Q: The target is a LysR family transcriptional regulator from Mogibacterium timidum.

Target sequence: MNDLQIDYFMAVATNSSFTKTSEELFVSQPAISKQIALMEKELGVKLFIRNNKRTELTEAGRRYYDFLADTRQRWETSSTRSQSSRELRVRL

Starting nanobody, numbered sequentially: QVQLVESGGGLVRTGGSLRLSCAASGSVSNILLMKWYRQAPGLQREWIATILFSGHVSYASSVEGRFTGSRENEETVYLYLNNLEPEDTAVYYCEVRLFGGTPSYWGQGTQVTVSS

Predicted complex (target, then binder):
């Protein structure tokens, strides 16, 4: 899991749209989808519902989004990346 | 309430350089990303760069190779303007996008004027 993958996930979740995210980030939609799929494989869960009509978070996706948002809001002190990863595993 | 303050604009000659900065204030803790735009007189606002939390930067083709964006910290980004030309004369704006689908916030802009 790298910071760019997290950025892609956070943006797709915030926009509720792969298309809008692709336009905003200037990254192709297939490239974003590939990175999300790699994250899902590493986490062992689906982050988005497989529905061609809408972009929606799964329950695990919502928990991951909330975890990441909370972590970023508290990132003003020098926390290590490994601590953030460990907290995610406990929550999932 | 998020407030954005752009600074670093000014008058420079063709070929000159400037560093613009954009700082978010007001206890901002939910920033998703920050973007740079510009607007020349009589033209539509033009997207310039998007700066992600990771520090990754995407550029409009019109400025790629001449402008460099960077993130100082969670609340502050820079735009380095190099090899400036008269066509780069514009008001430069910063936008911040927040988590949770809240509206974005904009600054009042900083004027960049490039003389021949």
């Amino acid at each position: 899991m790298n910071d760019l993958q997290i950025d892609y996930f956070m943006a797709v979740a915030t926009n509720s749209s792969f298309t809008k995210t692709s336009e905003e980030l200037f990254v192709s939609q297939p490239a974003i989808s590939k990175q999300i799929a790699l994250m899902e494989k590493e986490l062992g869960v689906k982050l988005f519902i497989r529905n061609n009509k809408r972009t929606e978070l799964t329950e695990a996706g919502r928990r991951y989004y909330d975890f990441l948002a909370d972590t970023r809001q508290r990132w003003e002190t020098s926390s290590t990346r490994s601590q953030s990863s460990r907290e995610l595993r406990v929550r999932l | 309430q998020v407030q954005l303050v752009e600074s670093g604009g000014g008058l420079v000659r063709t070929g000159g350089s400037l560093r613009l900065s954009c700082a978010a204030s007001g206890s901002v803790s939910n920033i998703l990303l920050m973007k740079w735009y510009r607007q020349a007189p009589g033209l539509q606002r033009e997207w310039i760069a998007t700066i992600l939390f990771s520090g990754h930067v995407s550029y409009a083709s019109s400025v790629e190779g001449r402008f460099t964006g960077s993130r100082e910290n969670e609340e502050t980004v820079y735009l380095y303007l190099n090899n400036l030309e008269p066509e780069d004369t514009a008001v430069y704006y910063c936008e911040v996008r927040l988590f949770g689908g809240t509206p974005s916030y904009w600054g009042q802009g900083t004027q960049v004027t490039v003389s021949s």

A: Every structure and binding outcome here comes from computational prediction, not measurement.

Q: The binder's Leu33, in CDR1, rests against target Glu24, and its Phe99, in CDR3, against target Met10, Ala69 and Arg72. Do Leu33Tyr and Phe99Ile reduce predicted binding?

A: No, they increase it, and this variant becomes the parent. Tyr33 hydrogen-bonds to target Glu24 and packs against Leu25, while Ile99 meets target Met10 and Tyr65. A hydroxyl plausibly suits the acidic neighbour, though either substitution could be responsible.

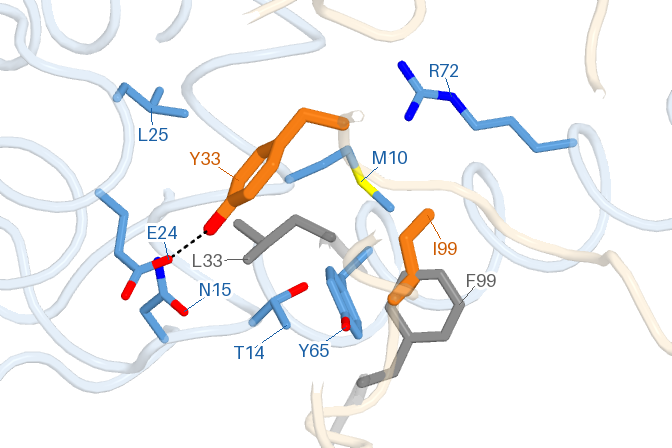
Phe99Ile and Leu33Tyr, old side chains gray and new ones orange, with target Met10, Glu24, Leu25 and Tyr65 in blue. In every panel, a dashed line is a polar contact in that particular model; the description keeps to bonds found in a majority of the models.

Q: Binder Ser29 grazes target Gln73 and Glu76, Leu52 in CDR2 contacts target Asp7, Tyr8 and Leu25, and Gly100 makes a backbone hydrogen bond to target Tyr65. Which way do Ser29Arg, Leu52Phe and Gly100Leu shift affinity?

A: Neither way; predicted affinity is about unchanged, so the parent stays. Phe52 keeps leucine's partners, while Arg29 and Leu100 hardly reach the target, so the extra bulk seems to add little.

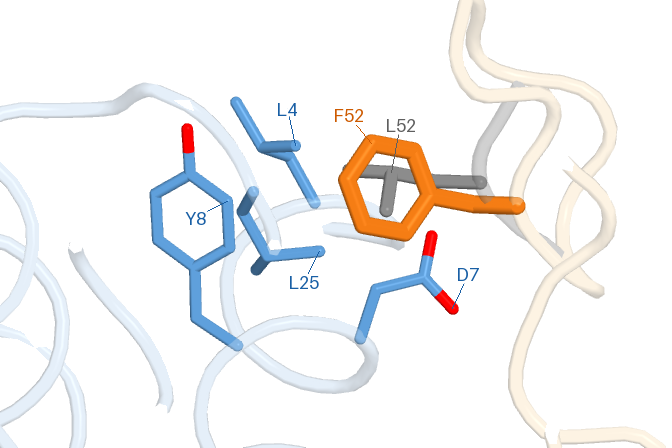
Leu52Phe beside target Asp7, Tyr8 and Leu25.

Q: Binder Leu32 sits against target Met10, Ala11 and Thr14, and Ser54 touches target Asp3 and hydrogen-bonds to Asp7. Do Leu32Lys and Ser54Ala, with Tyr33Ile, compromise binding?

A: Yes, severely in the prediction, which finds no reliable pose. Placing a charge on a largely nonpolar patch and removing two hydroxyls could each contribute.

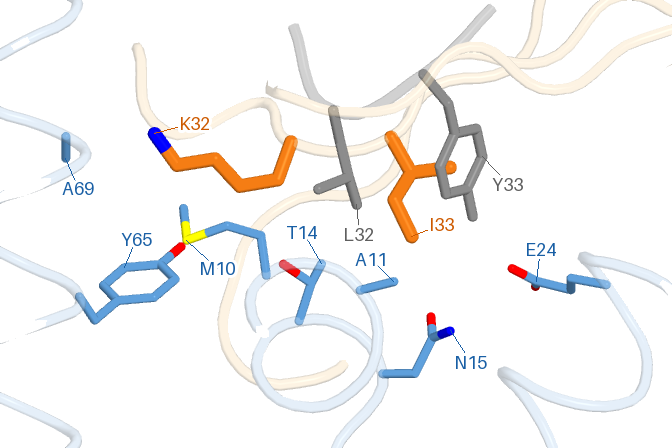
Leu32Lys and Tyr33Ile near target Met10, Ala11, Thr14 and Glu24.

Q: Binder His56 contacts target Leu4, Ser58 brushes target Leu25, and Gly100 holds target Tyr65 through its backbone. After His56Ile, Ser58Glu and Gly100Arg, how well does the nanobody bind?

A: Better than before, by prediction, and this is the new parent. Ile56 packs against target Asp3 and Leu4, and Glu58 hydrogen-bonds to target Tyr8. Arg100 keeps the backbone bond, lies along target Tyr65 and forms a salt bridge with Asp66. Each suits its neighbours chemically, so the gain may be shared.

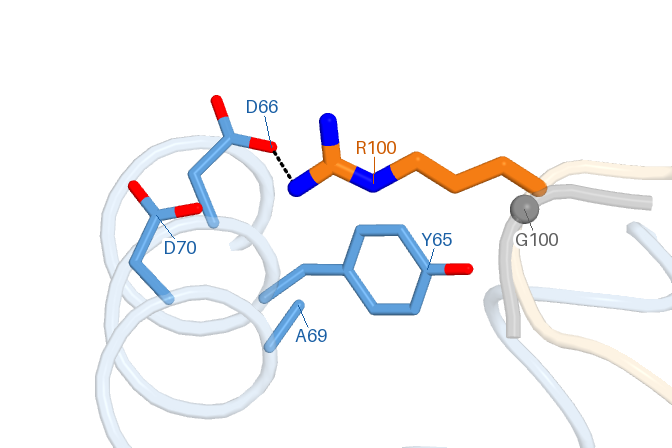
Gly100Arg with target Tyr65, Asp66 and Asp70.

Q: Binder Arg97 bonds to target Asn15 and Glu24 but lies near the positive Lys20. Gly101 skims target Thr14, and Pro103 has no steady partner. What do Arg97Ser, Gly101Ser and Pro103Glu do to complex formation?

A: It is predicted to be favoured, and all three are carried forward. Ser97 and Ser101 make only glancing contact, and Glu103 nothing steady. Binder Lys35 now forms a salt bridge with target Glu24, so removing arginine may relieve repulsion from Lys20 while leaving Glu24 paired.

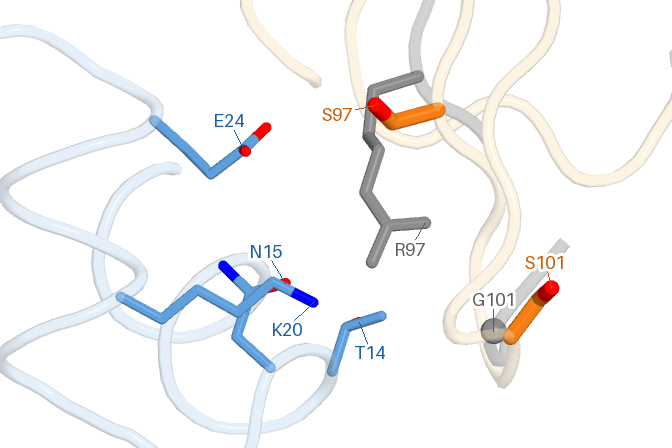
Arg97Ser and Gly101Ser near target Thr14, Asn15, Lys20 and Glu24.

Q: Binder Tyr33 now leans on target Leu25, Ser97 grazes target Glu24, and Arg100 pairs with target Asp66 and Asp70. Sort Tyr33Phe, Ser97Arg and Arg100Gly together: stronger binder, weaker binder or no change?

A: A weaker binder, as predicted. Phe33 still meets target Leu25, and Arg97 regains its bonds along with its closeness to target Lys20. The salt bridges from binder positions 35 and 100 disappear, which may explain the decline.

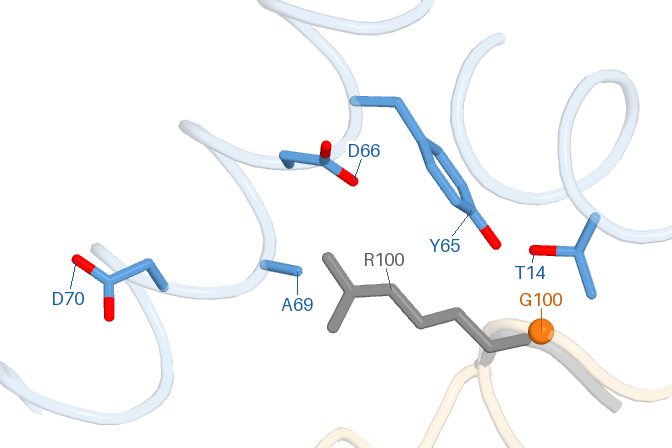
Arg100Gly beside target Tyr65, Asp66 and Asp70.

Q: Binder Leu32 covers target Met10, Ala11 and Thr14, Tyr33 contacts target Leu25, and Thr50 just reaches that same leucine. Do Leu32Thr, Tyr33Leu and Thr50Ile reduce binding?

A: Yes, predicted binding falls sharply. The pose shifts: Leu33 moves onto target Ala11 and Thr14, Ile50 meets target Glu24, and binder Ile56 loses its contacts. Thr32 touches the target only lightly, and may be too small to anchor the loop.

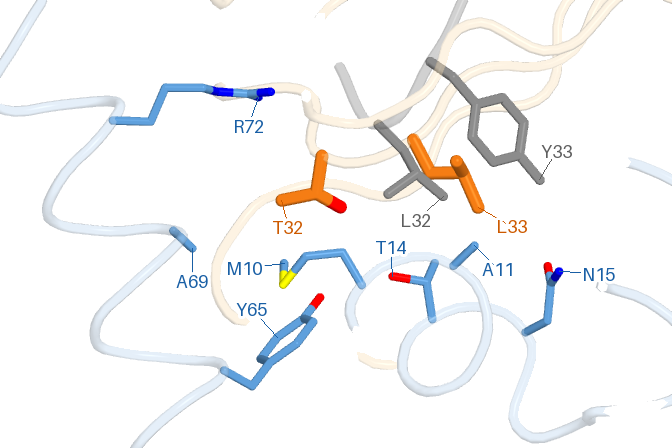
Leu32Thr and Tyr33Leu near target Met10, Ala11 and Thr14.

Q: Binder Ser29 has no steady contact, Lys35 bonds to target Glu24, and Phe53 nestles among target Ile6, Asp7, Met10 and Arg72. Which way do Ser29Phe, Lys35Tyr and Phe53Val move affinity?

A: Steeply downward in the prediction, with no convincing complex. Tyrosine cannot supply lysine's charge, and valine probably leaves much of the ring's space empty.

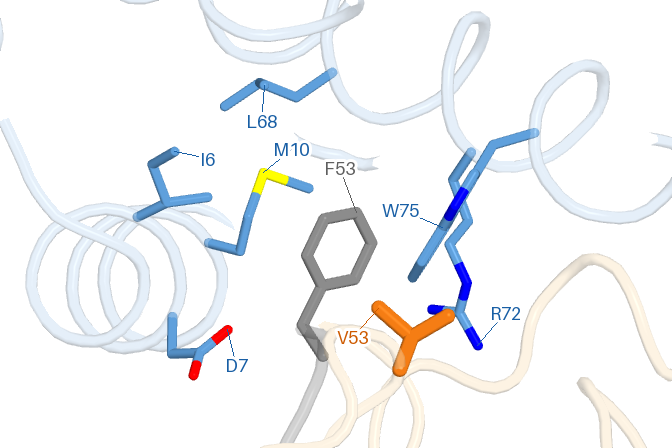
Phe53Val, laid onto the parent's pose, among target Ile6, Asp7, Met10 and Arg72.

Q: Binder Ser54 hydrogen-bonds to target Asp7, and Ile99 contacts target Met10, Tyr65 and Ala69. Do Ser54Gly and Ile99Pro compromise binding relative to the parent?

A: Yes, heavily, according to the model, and the placement becomes uncertain. Glycine lacks the hydroxyl that suits an aspartate, and proline may distort CDR3.

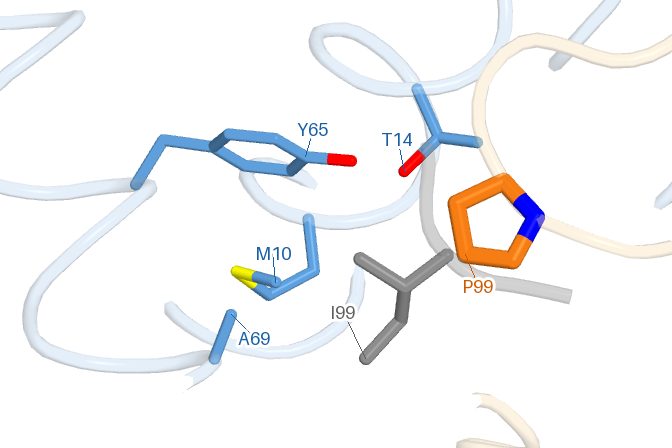
Ile99Pro, laid onto the parent's pose, near target Met10, Tyr65 and Ala69.

Q: Binder Leu32 occupies the target's Met10 patch, while Ser97 and Ser101 graze target Glu24 and Thr14. After Leu32Arg, Ser97Lys and Ser101Gly, how well does it bind?

A: Probably far less well, as no dependable pose emerges. Earlier parents tolerate a positive residue at 97 and glycine at 101, so suspicion falls mainly on the charge at 32.

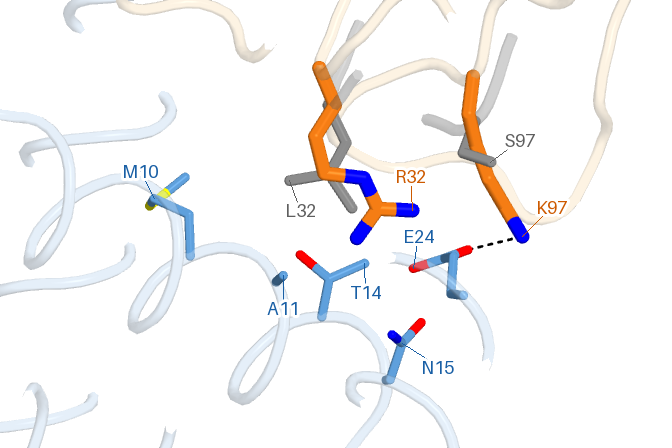
Leu32Arg and Ser97Lys near target Met10, Ala11, Thr14 and Glu24.

Q: Binder Leu32 and Phe53 both contact target Met10, and Phe53's backbone bonds to target Arg72. How do Leu32Met and Phe53Pro affect complex formation?

A: It is predicted to be strongly disfavoured, without a settled pose. Methionine stays nonpolar, whereas proline removes the ring and constrains the backbone, making it the likelier cause.

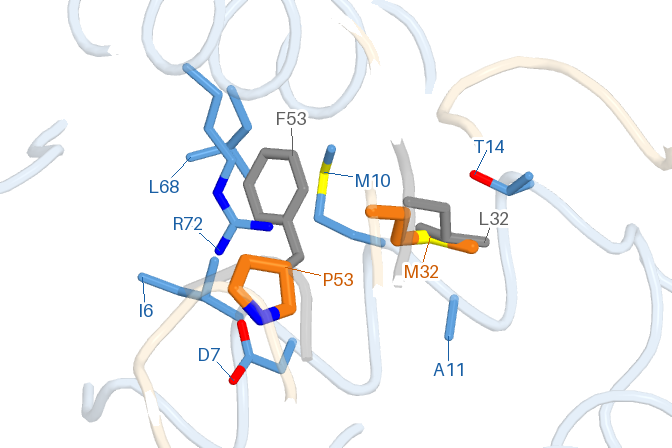
Phe53Pro and Leu32Met near target Ile6, Met10, Ala11 and Arg72.

Q: Binder Leu52 touches target Asp7 and Leu25, and Ile56 touches target Asp3 and Leu4. Where do Leu52Ile and Ile56Met belong: stronger, weaker or unchanged?

A: Predicted much weaker, with no trustworthy pose. The contacts do not explain so large an effect from such mild substitutions, though branching near the backbone at 52 may fit poorly.

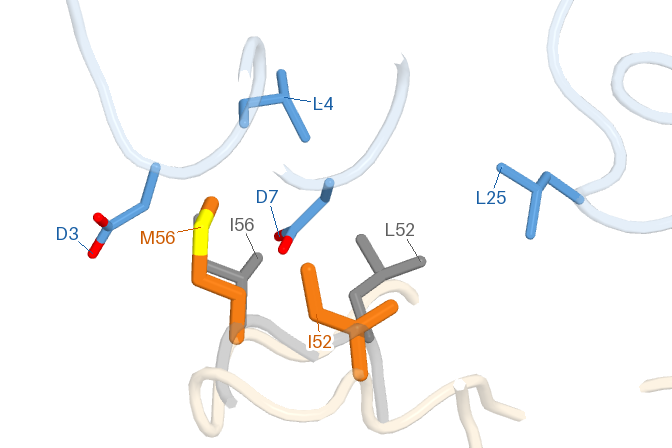
Leu52Ile and Ile56Met, laid onto the parent's pose, beside target Asp3, Leu4, Asp7 and Leu25.

Q: Binder Tyr33 rests on target Leu25, and Glu58 hydrogen-bonds to target Tyr8. Do Tyr33Phe and Glu58Tyr reduce binding?

A: Yes, the predicted loss is large. Phe33 packs against target Ala11, Glu24 and Leu25, but Tyr58 only brushes its neighbours. Losing the Tyr8 bond may matter, as may losing binder Lys35's bond to the backbone of target Glu24.

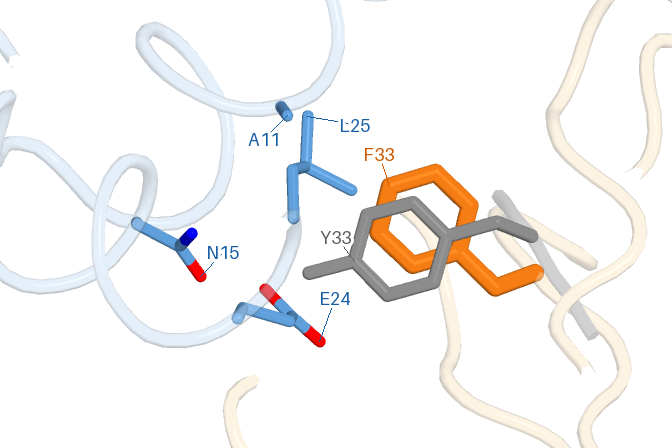
Tyr33Phe with target Ala11, Glu24 and Leu25.

Q: Binder Tyr33 and Leu52 share target Leu25, and Ile56 lies against target Asp3 and Leu4. In which direction do Tyr33Trp, Leu52Val and Ile56Phe shift affinity?

A: Predicted affinity drops a long way, and the model cannot place the binder reliably. Larger rings may crowd the interface, while valine again puts a branch near the backbone at 52.

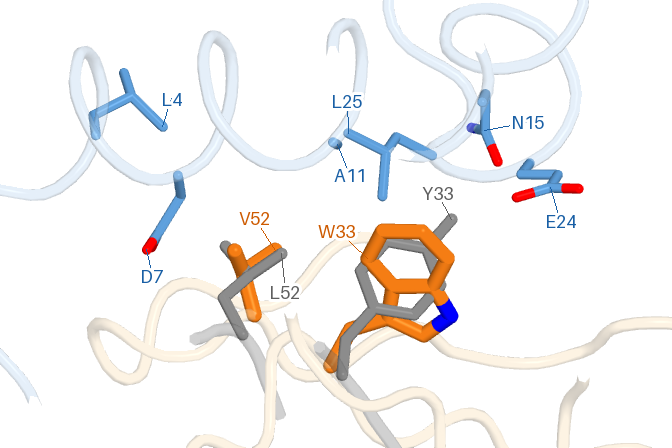
Tyr33Trp and Leu52Val near target Asp7, Glu24 and Leu25.

Q: Binder Tyr33 contacts target Leu25, Gly55 has no steady partner, and Ser101 skims target Thr14. Do Tyr33Asn, Gly55Asp and Ser101Gly compromise binding?

A: Yes, greatly in the prediction, leaving no credible pose. Asparagine gives up the ring's packing, and aspartate may strain the CDR2 turn or be repelled by target Asp3 and Asp7.

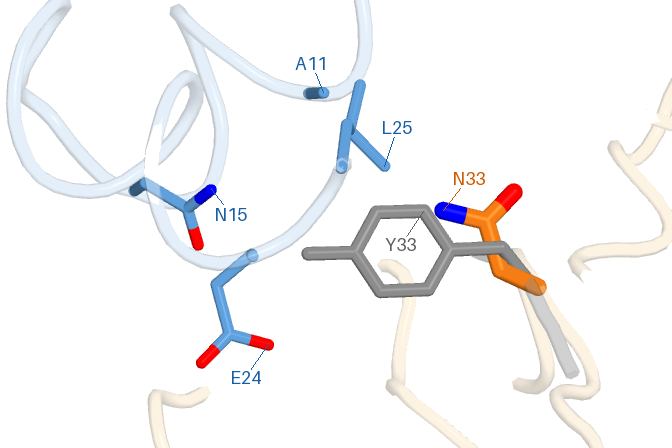
Tyr33Asn, laid onto the parent's pose, near target Ala11, Glu24 and Leu25.

Q: Binder Glu58 bonds to target Tyr8, and Ser101 lightly touches target Thr14. After Glu58Tyr and Ser101Leu, how well does it bind?

A: Probably much less well. Leu101 still only grazes target Thr14, and Tyr58 skims target Leu4 and Tyr8 without the hydrogen bond. Both variants carrying Glu58Tyr fare badly, which implicates it, although it never appears alone.

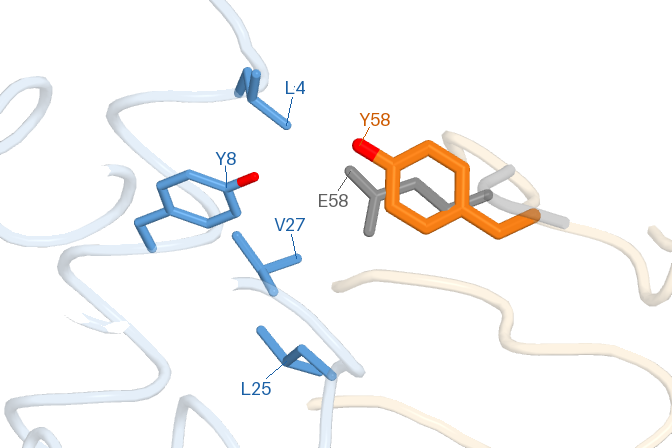
Glu58Tyr near target Leu4, Tyr8 and Leu25.

Q: Which design is best overall?

A: The parent from the fifth variant, predicted to bind far better than the start, with a confidently modelled interface. It carries Leu33Tyr, His56Ile, Ser58Glu, Arg97Ser, Phe99Ile, Gly100Arg, Gly101Ser and Pro103Glu.

Final sequence: QVQLVESGGGLVRTGGSLRLSCAASGSVSNILYMKWYRQAPGLQREWIATILFSGIVEYASSVEGRFTGSRENEETVYLYLNNLEPEDTAVYYCEVSLIRSTESYWGQGTQVTVSS

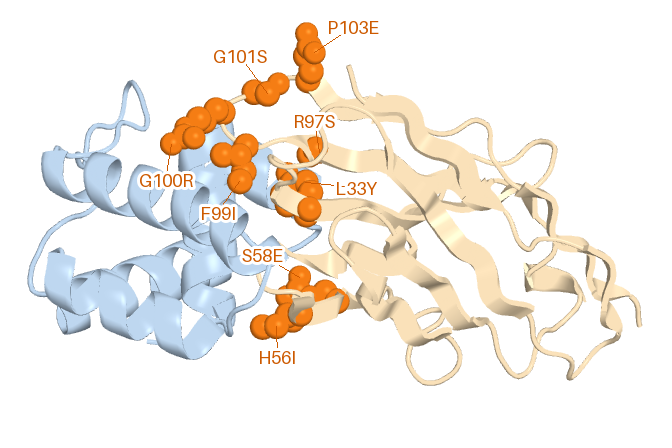
The whole final complex, target pale blue and binder pale orange, with side chains that differ from the start as orange spheres.

Q: What does this target want from a binder?

A: The predictions favour nonpolar side chains around target Met10, supplied by binder Leu32, Phe53 and Ile99. Binder Tyr33 and Leu52 cover target Leu25, Ile56 covers Leu4, and framework Trp47 covers Phe26. The polar sites take matched partners: binder Ser54 for target Asp7, Glu58 for Tyr8, Lys35 for Glu24, and Arg100 for Asp66 and Asp70. A small, neutral residue seems preferable at 97, near target Lys20.

The predictions argue against charge or a small polar residue at 32, losing the ring at 53 or the hydroxyl at 54, proline at 53 or 99, isoleucine or valine at 52, and tyrosine at 58. Because substitutions always come in groups, each of these preferences is an inference.